Design review of an antibody Fv against a Microscilla helicase

A helical threonine, hydrogen-bonded by both antibody chains, stood out in the site on this Microscilla helicase. All structures and outcomes here were computed rather than measured, with each effect judged by how a predicted interface scored.

Target sequence, possibly a single domain: MQSGGAIPVGAAWKQSFEALKAFNEEHGHFRLSKKQPRQKGLSHWVDHQRACFKKGILSTVKINLLNSIGFVWNPPKIKKTN

Starting design: VH: DVQLQESGPSLVKPSQTLSLTCSVTGDSVSRGEWSWIRKFPGNRLEYMGYVNLRGKTYYNPSLKSRISITRDTSKNQYYLDLNSVTTEDTATYYCANLQKYYWGQGTLVTVSA VL: DIVLTQSPATLSVTPGNSVSLSCRASQSVEALLHWYQQKSHESPRLLIKFANQLQSGIPSRFSGSGSGTDFTLSINSVETEDFGMYFCQQLNSDAQTFGGGTKLEIK

Folding the sequences together gives this model.
Amino acid sequence: MQSGGAIPVGAAWKQSFEALKAFNEEHGHFRLSKKQPRQKGLSHWVDHQRACFKKGILSTVKINLLNSIGFVWNPPKIKKTN
Amino acid sequence: DVQLQESGPSLVKPSQTLSLTCSVTGDSVSRGEWSWIRKFPGNRLEYMGYVNLRGKTYYNPSLKSRISITRDTSKNQYYLDLNSVTTEDTATYYCANLQKYYWGQGTLVTVSA
Amino acid sequence: DIVLTQSPATLSVTPGNSVSLSCRASQSVEALLHWYQQKSHESPRLLIKFANQLQSGIPSRFSGSGSGTDFTLSINSVETEDFGMYFCQQLNSDAQTFGGGTKLEIK
Repeated sequence: MQSGGAIPVGAAWKQSFEALKAFNEEHGHFRLSKKQPRQKGLSHWVDHQRACFKKGILSTVKINLLNSIGFVWNPPKIKKTN
Repeated sequence: DVQLQESGPSLVKPSQTLSLTCSVTGDSVSRGEWSWIRKFPGNRLEYMGYVNLRGKTYYNPSLKSRISITRDTSKNQYYLDLNSVTTEDTATYYCANLQKYYWGQGTLVTVSA
Repeated sequence: DIVLTQSPATLSVTPGNSVSLSCRASQSVEALLHWYQQKSHESPRLLIKFANQLQSGIPSRFSGSGSGTDFTLSINSVETEDFGMYFCQQLNSDAQTFGGGTKLEIK
């Protein structure tokens, strides 16, 4: 069970968080593609975190963890011009 | 451009309720998580609790039976009520948003007969 | 609750010298640790967020290191404006806690 040591959240959530952290370290952003099979699940997870944050139901520790890696809660829209 | 300002009495008698207001400008209390922190004589800081955008609260267990944190989104304010105070509650009280790193200036409240 | 133990309680230093302040957590807080400075009659000022990220507007003589349970705030070439209290804060639980502080004073 989560021992209360290094991980204040459940193991499944922490696994997805670590995957997102690794993605950001590799790519320098948080823009995942639902069209790439390896990214699809994580992309849905990110959408869920943003939705929970907007609704105020995301726990404080989860918010702090996502902030610690520079997570973007409201990503800018992709510009269509030029 | 965000300011937090504490207001309320500077002197409260033992057994009374300490009531403070945090007025927020430049951001909305209807978003995020809004906290109270106090600093005792001798420079010890204690996290007291928060209220978030859904009205969910967290209270430090040491204060749980005595503390209430509420908000009024129409006035863009949030509040601290601490019941049954003693001289050990004498402290400087801060309102803060610890996710965006906004702190009020702090207000000293002395609990004395 | 996660206890943060800061050492030393008081640190006397001659301006121009470098110092390190310690913060130890009773259990891992990962990188969820902030460092604040507080001078008399002022609110806390954030110096370092998330263990090692220098806050905008803070001089580069301040730096942070560590993760898990052992954290260090370093001040390279202390200036007279740096004297005051220093606190660590952990955010790895709803029960956020602060260390007892280190007073940095002129030798």

Numbering runs sequentially along each chain, not by an antibody scheme, and binder residues are marked heavy or light. At the start, that threonine, target Thr60, bonded to heavy Glu33, heavy Tyr50 and light Asp94. CDR-H2 met the target from Lys55 to Ile57, where a helix gives way to a loop. The light chain lay along the target helix from Asn64 to Ser68, and light Glu30 formed a salt bridge with target Lys14.

1. Heavy E33Y and R54K, with light V29I and A31R, were predicted to boost binding, and this candidate became the current lead. In CDR-H1, heavy Tyr33 traded the glutamate's hydrogen bond to target Thr60 for one to the backbone of target Leu58, and lay against both Thr60 and Ile63. Heavy Tyr50 also settled against target Thr60. In CDR-H2, heavy Lys54 touched only target Lys55, whereas arginine had also reached Gly56 and Ile57. In CDR-L1, light position 29 stayed out of contact, and light Arg31 brought a like charge near target Lys21. The new ring's nonpolar contact was a plausible source of the gain, but no substitution was isolated.

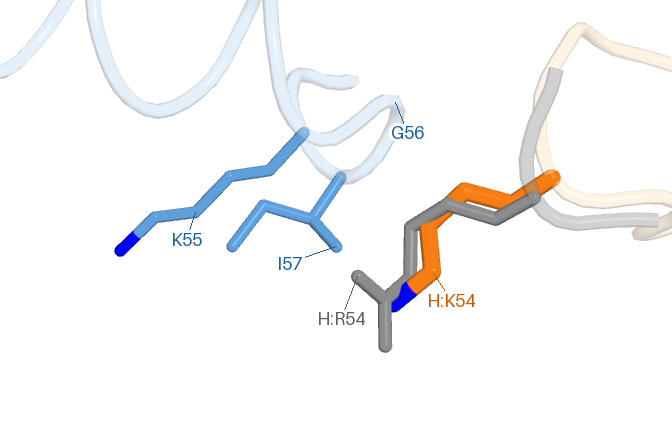
Heavy R54K beside target Lys55, Gly56 and Ile57, with the old side chain gray, the new one orange and target residues blue. These views use one predicted model apiece and draw its polar contacts as dashes; the text follows the consensus of the predictions, so the two can differ.

2. Light L32F, in CDR-L1, was predicted to bind far worse and was dropped. Light Leu32 had rested against target Asn64 and Leu65; with phenylalanine, the complex could not be modelled reliably. Since both side chains are hydrophobic, the likely problem was the ring's size or rigid shape against the helix.

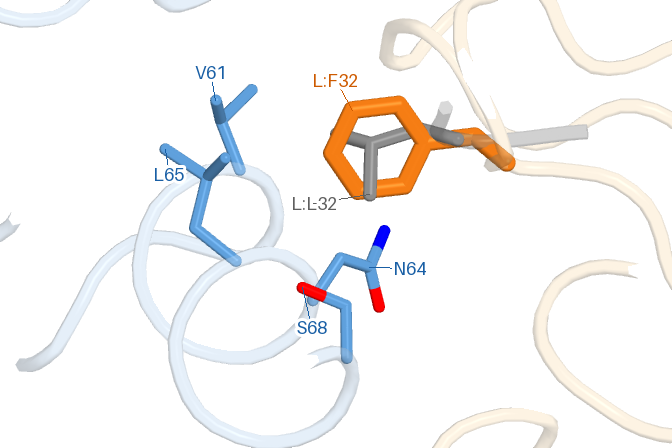
Light L32F with target Val61, Asn64, Leu65 and Ser68.

3. Predicted binding was reduced by heavy N52Y and Y59F with light F50W and Q53Y, so the current lead stood. In CDR-H2, heavy Tyr52 touched target Gly56 but lacked the asparagine's hydrogen bond to its backbone. In CDR-L2, light Tyr53 lost the glutamine's bond to the backbone of target Ser68. Light Trp50 covered the same residues as phenylalanine had, and heavy position 59 remained unengaged. Losing amides suited to exposed backbone may have been the main cost.

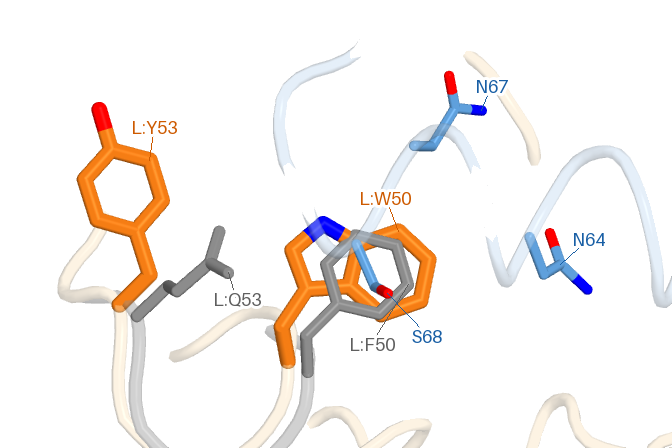
Light F50W and Q53Y with target Asn64, Asn67 and Ser68.

4. The heavy K54D candidate was expected to be a weaker binder and was set aside. Heavy Lys54 had lain along target Lys55, while aspartate only grazed target Lys55, Gly56 and Ile57. An acid beside a lysine looks attractive, but side-chain reach appeared to matter more here than opposite charge.

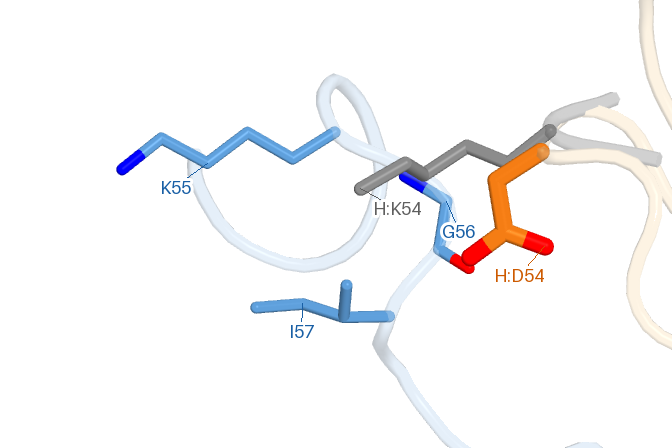
Heavy K54D with target Lys55, Gly56 and Ile57.

5. Heavy Y33K, L53M, K54Y and T57V together were far inferior by the score, and none was kept. No dependable pose emerged. In the current lead, heavy Tyr33 engaged target Leu58, Thr60 and Ile63, heavy Leu53 and Lys54 met target Gly56 and Lys55 respectively, and heavy Thr57 had no stable partner. Replacing a ring with a charge beside target Ile63 was one possible cause.

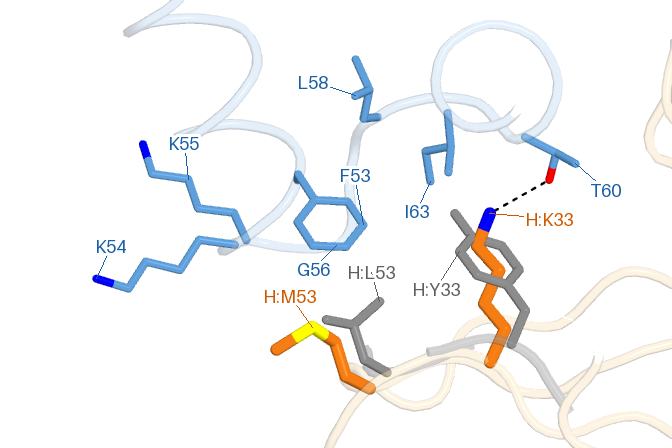
Heavy Y33K and L53M with target Phe53 through Gly56, Leu58, Thr60 and Ile63.

6. Combining heavy L53R and Y58F with light N92Y and D94S was predicted to diminish binding, leaving the current lead in place. Heavy Arg53 exchanged the leucine's contact with target Gly56 for packing against target Phe53 and hydrogen bonds to the backbone of target Phe53 and Lys54. Heavy Phe58 lost the tyrosine's contact with target Gly4. In CDR-L3, light Tyr92 remained marginal, and light Ser94 preserved the bond to target Thr60. The contacts did not readily explain the decline.

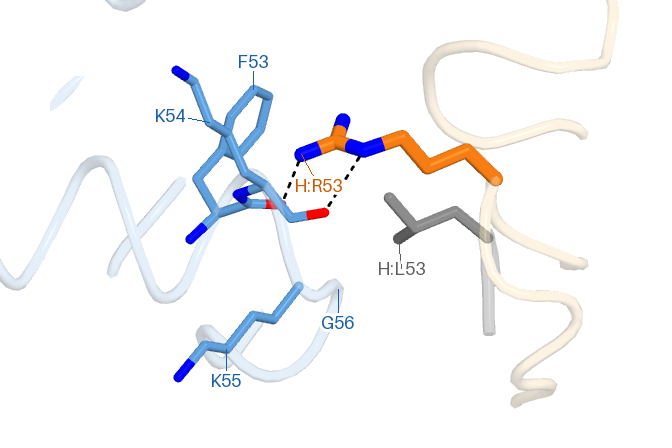
Heavy L53R with target Phe53, Lys54, Lys55 and Gly56.

7. With heavy Y33I and light L32W, F50Q and A95L, predicted binding was greatly reduced, and the set was discarded. The binder could not be placed with confidence. Gone were the rings of heavy Tyr33, over target Thr60 and Ile63, and light Phe50, over target Asn64, Asn67 and Ser68. Light Ala95, next to target Gly4, had been enlarged. Tryptophan at light position 32 may have repeated the problem of candidate 2, though its share could not be separated.

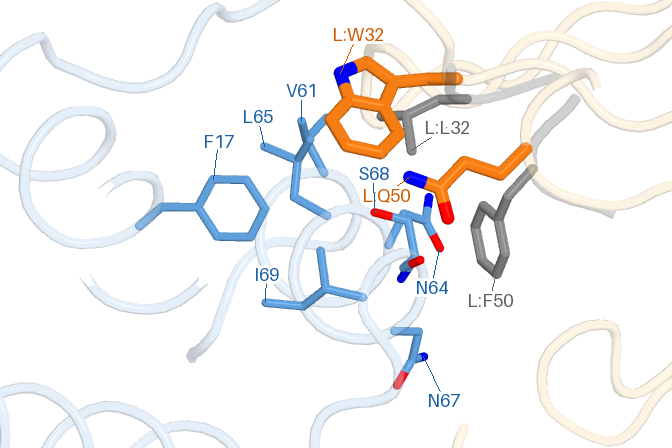
Light L32W and F50Q laid onto the earlier design's pose, with target residues including Asn64, Leu65, Asn67 and Ser68.

8. Heavy K56R and Q99L gave a candidate that was predicted to bind better, and both entered the current lead. In CDR-H2, heavy Arg56 reached target Ile57, where lysine had made no lasting contact. In CDR-H3, heavy Leu99 sat against target Ile63, which glutamine had only brushed. Leucine's branched hydrocarbon and arginine's long, flat-ended side chain can each cover an isoleucine, so either or both may have helped.

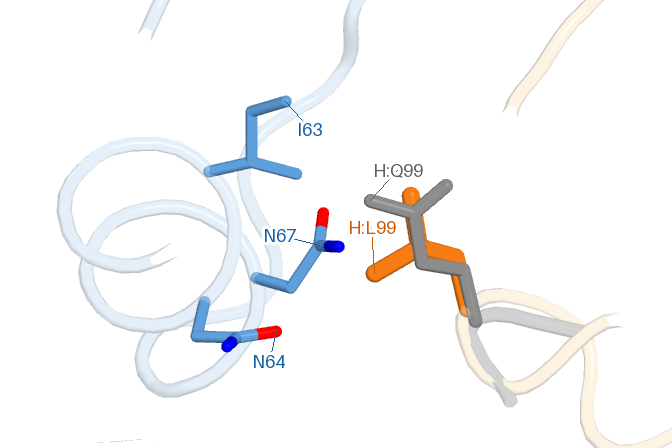
Heavy Q99L with target Ile63, Asn64 and Asn67.

9. A much weaker binder was expected from heavy Y33Q and L53Y, which were not retained. Heavy Gln33 hydrogen-bonded to target Thr60 but gave up the tyrosine's packing on Thr60 and Ile63 and its bond to Leu58. Heavy Tyr50 also lost its packing against target Thr60. Heavy Tyr53 spread across target Phe53 through Gly56 and added backbone hydrogen bonds, where leucine had touched only target Lys54 and Gly56. Those additions apparently could not offset the looser fit around target Thr60.

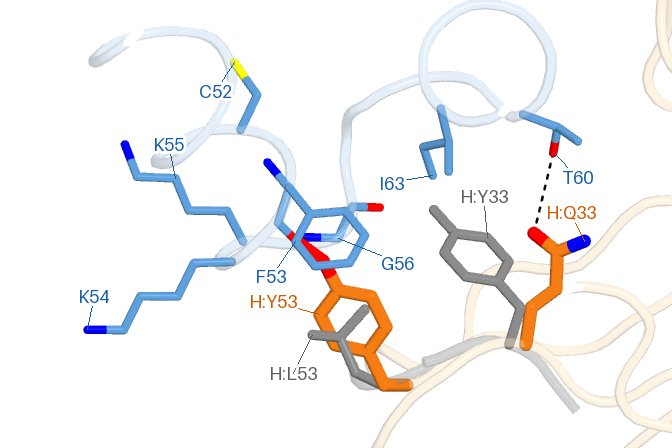
Heavy L53Y and Y33Q with target Cys52 through Gly56, Thr60 and Ile63.

10. Heavy Y58D left predicted binding essentially unchanged and was not adopted. In the current lead this CDR-H2 tyrosine no longer had a consistent target partner, and aspartate found none, which probably explained the tolerance for such different chemistry.

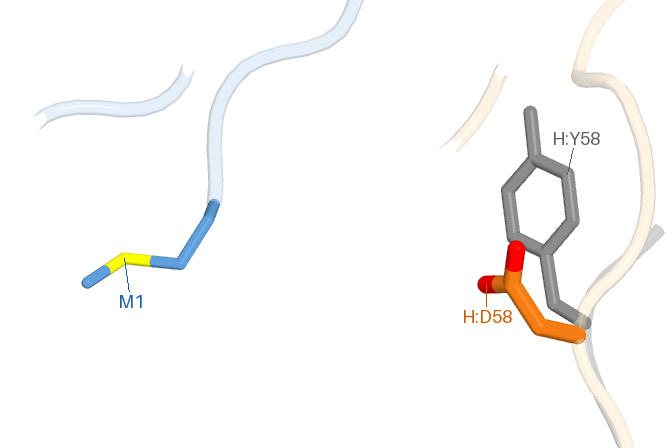
Heavy Y58D with target Met1.

11. Light E30Y was about level with the current lead by the score, so glutamate stayed. The CDR-L1 salt bridge to target Lys14 gave way to a glancing contact from tyrosine. The ion pair seemed to contribute little, as often happens when water competes for surface charges.

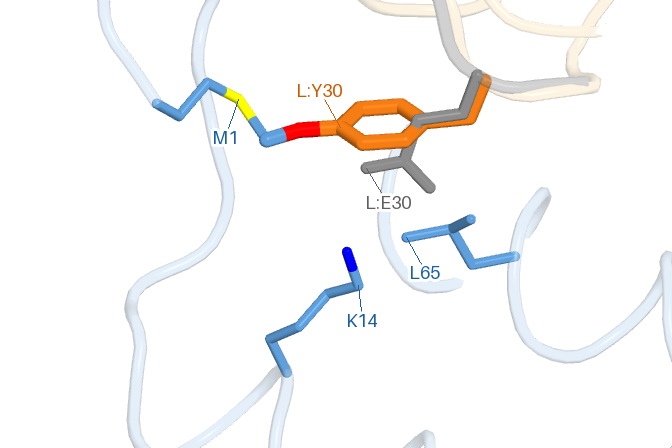
Light E30Y with target Met1, Lys14 and Leu65.

12. The light Q27H candidate was predicted to bind about as well as the current lead and did not replace it. Glutamine at this CDR-L1 position had no regular contact, and histidine merely skimmed target Ala6, consistent with a place on the rim of the interface.

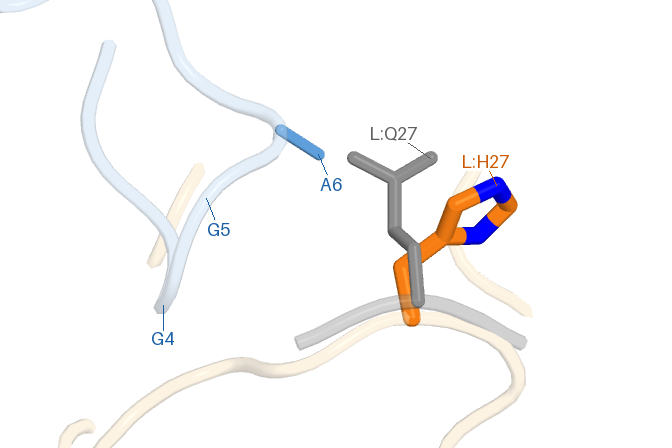
Light Q27H with target Gly4, Gly5 and Ala6.

13. Predicted binding hardly moved with light E30L and Q96E, and neither was carried forward. Light Leu30 gave up the salt bridge to target Lys14 for a faint contact with target Leu65. In CDR-L3, light Glu96 just reached target Asn64, which glutamine had not engaged. The salt bridge again appeared dispensable.

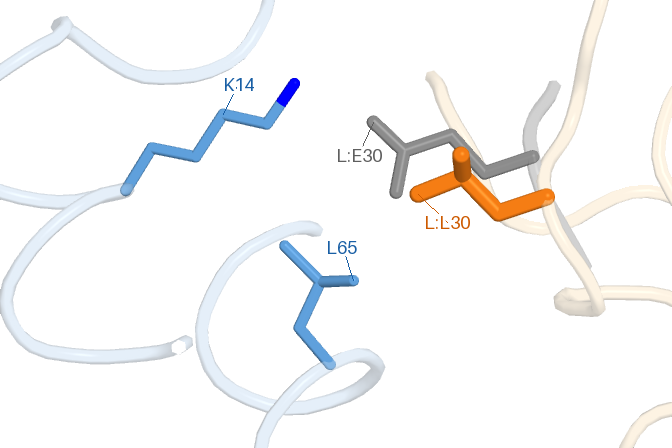
Light E30L with target Lys14 and Leu65.

14. Heavy L53F with light N92Y was expected to be a comparable binder, and the current lead remained. Heavy Phe53 added target Lys55 to the leucine's contacts with target Lys54 and Gly56, while light Tyr92, like asparagine, scarcely met target Val61. Heavy Tyr33 lost its hydrogen bond to the backbone of target Leu58. These changes may have cancelled, or each may have mattered little.

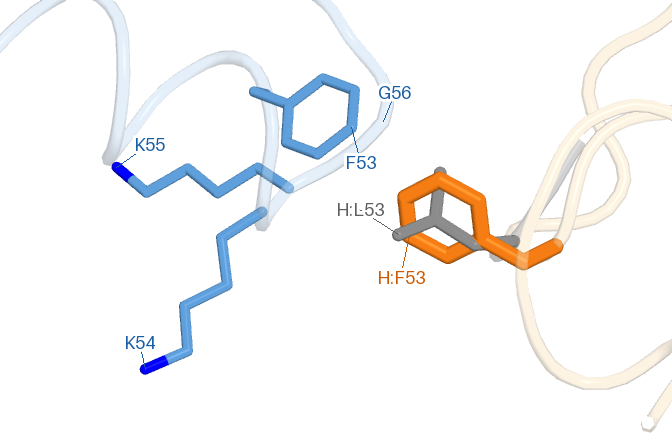
Heavy L53F with target Phe53, Lys54, Lys55 and Gly56.

15. Heavy L98Q, in CDR-H3, was superior by the score and was taken into the current lead. Leucine had made no persistent contact, and glutamine only brushed target Thr60. However, neighbouring heavy Leu99 gained packing against target Phe53, and light Arg31 no longer sat near the like charge of target Lys21. The benefit was therefore probably indirect, perhaps through a small adjustment in how the loop sat.

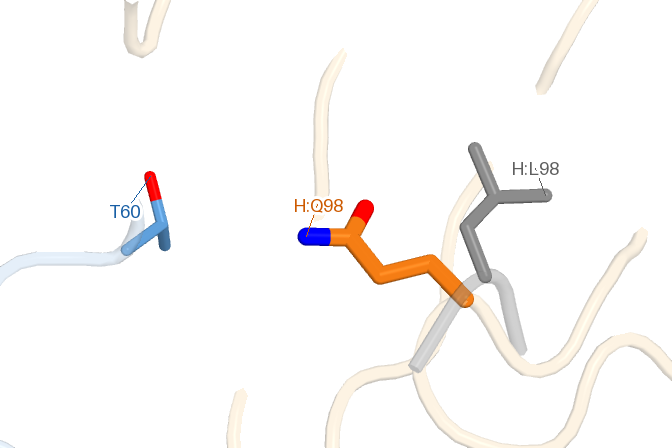
Heavy L98Q with target Thr60.

16. Heavy Y33K and Y50V with light L32M and N92T were predicted to diminish binding sharply and were rejected. Heavy Lys33 hydrogen-bonded to target Thr60 but lacked the ring's packing on Thr60 and Ile63, and the shorter heavy Val50 fell out of contact. Light Met32 kept the leucine's contacts with target Asn64 and Leu65, light Thr92 met target Ile7 instead of grazing Val61, and the pose shifted. Removing both tyrosines from around target Thr60 was a likely cause.

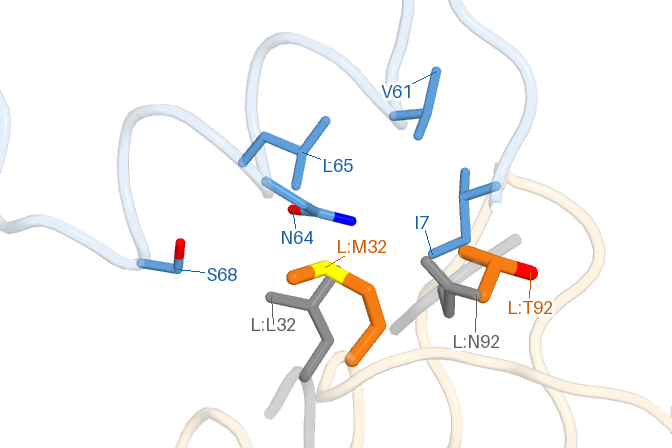
Light L32M and N92T with target Ile7, Val61, Asn64, Leu65 and Ser68.

17. The candidate carrying heavy Y50F and light L91D was predicted to bind far worse, so the current lead held. Heavy Phe50 still lay against target Thr60, and in CDR-L3 light Asp91 kept the leucine's backbone hydrogen bond and packing with target Asn64. Light Phe50, however, lost its contact with that asparagine. This modest change did not fully explain so large a drop; partly burying a charge or removing the tyrosine hydroxyl could have contributed.

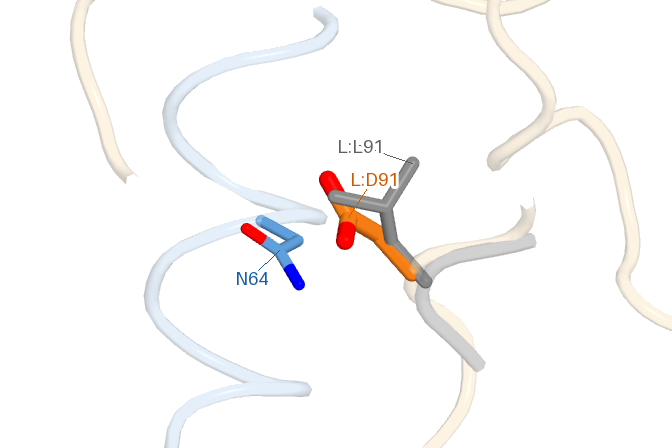
Light L91D with target Asn64, the old binder laid onto the new pose.

The best design overall was candidate 15, which carried heavy E33Y, R54K, K56R, L98Q and Q99L with light V29I and A31R. It was predicted to bind far better than the starting design, and its interface was modelled with confidence.

Final design: VH: DVQLQESGPSLVKPSQTLSLTCSVTGDSVSRGYWSWIRKFPGNRLEYMGYVNLKGRTYYNPSLKSRISITRDTSKNQYYLDLNSVTTEDTATYYCANQLKYYWGQGTLVTVSA VL: DIVLTQSPATLSVTPGNSVSLSCRASQSIERLLHWYQQKSHESPRLLIKFANQLQSGIPSRFSGSGSGTDFTLSINSVETEDFGMYFCQQLNSDAQTFGGGTKLEIK

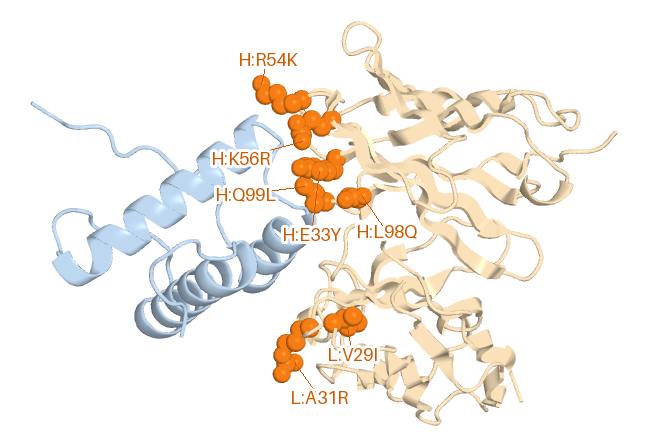
The whole final complex, with the target pale blue, the binder pale orange and side chains that differ from the start as orange spheres.

The predictions favored a binder that covered target Thr60 and Ile63 with aromatic and aliphatic side chains. That meant tyrosines at heavy 33 and 50 and leucine at heavy 99, which also reached target Phe53 once heavy 98 was glutamine. Along target Lys55 to Ile57, they favored long side chains, as in heavy Lys54 and Arg56, and hydrogen bonds to the backbone of target Gly56 from heavy Asn52 and Arg56. On the target helix from Asn64 to Ser68, the preferred arrangement kept light Leu32, Phe50 and Leu91 for packing and light Gln53 for a bond to the backbone, with light Asp94 bonding to target Thr60 nearby. Several of these preferences rested on grouped substitutions.

The clearest things to avoid, each tested alone, were phenylalanine at light 32 and aspartate at heavy 54. Combined substitutions also argued against replacing heavy Tyr33 or Tyr50, exchanging the amides at heavy 52 and light 53 for rings, and placing an acid at light 91. Heavy 58 and light 27 and 30 tolerated the changes tried, and no candidate with extra contacts from heavy 53 improved predicted binding.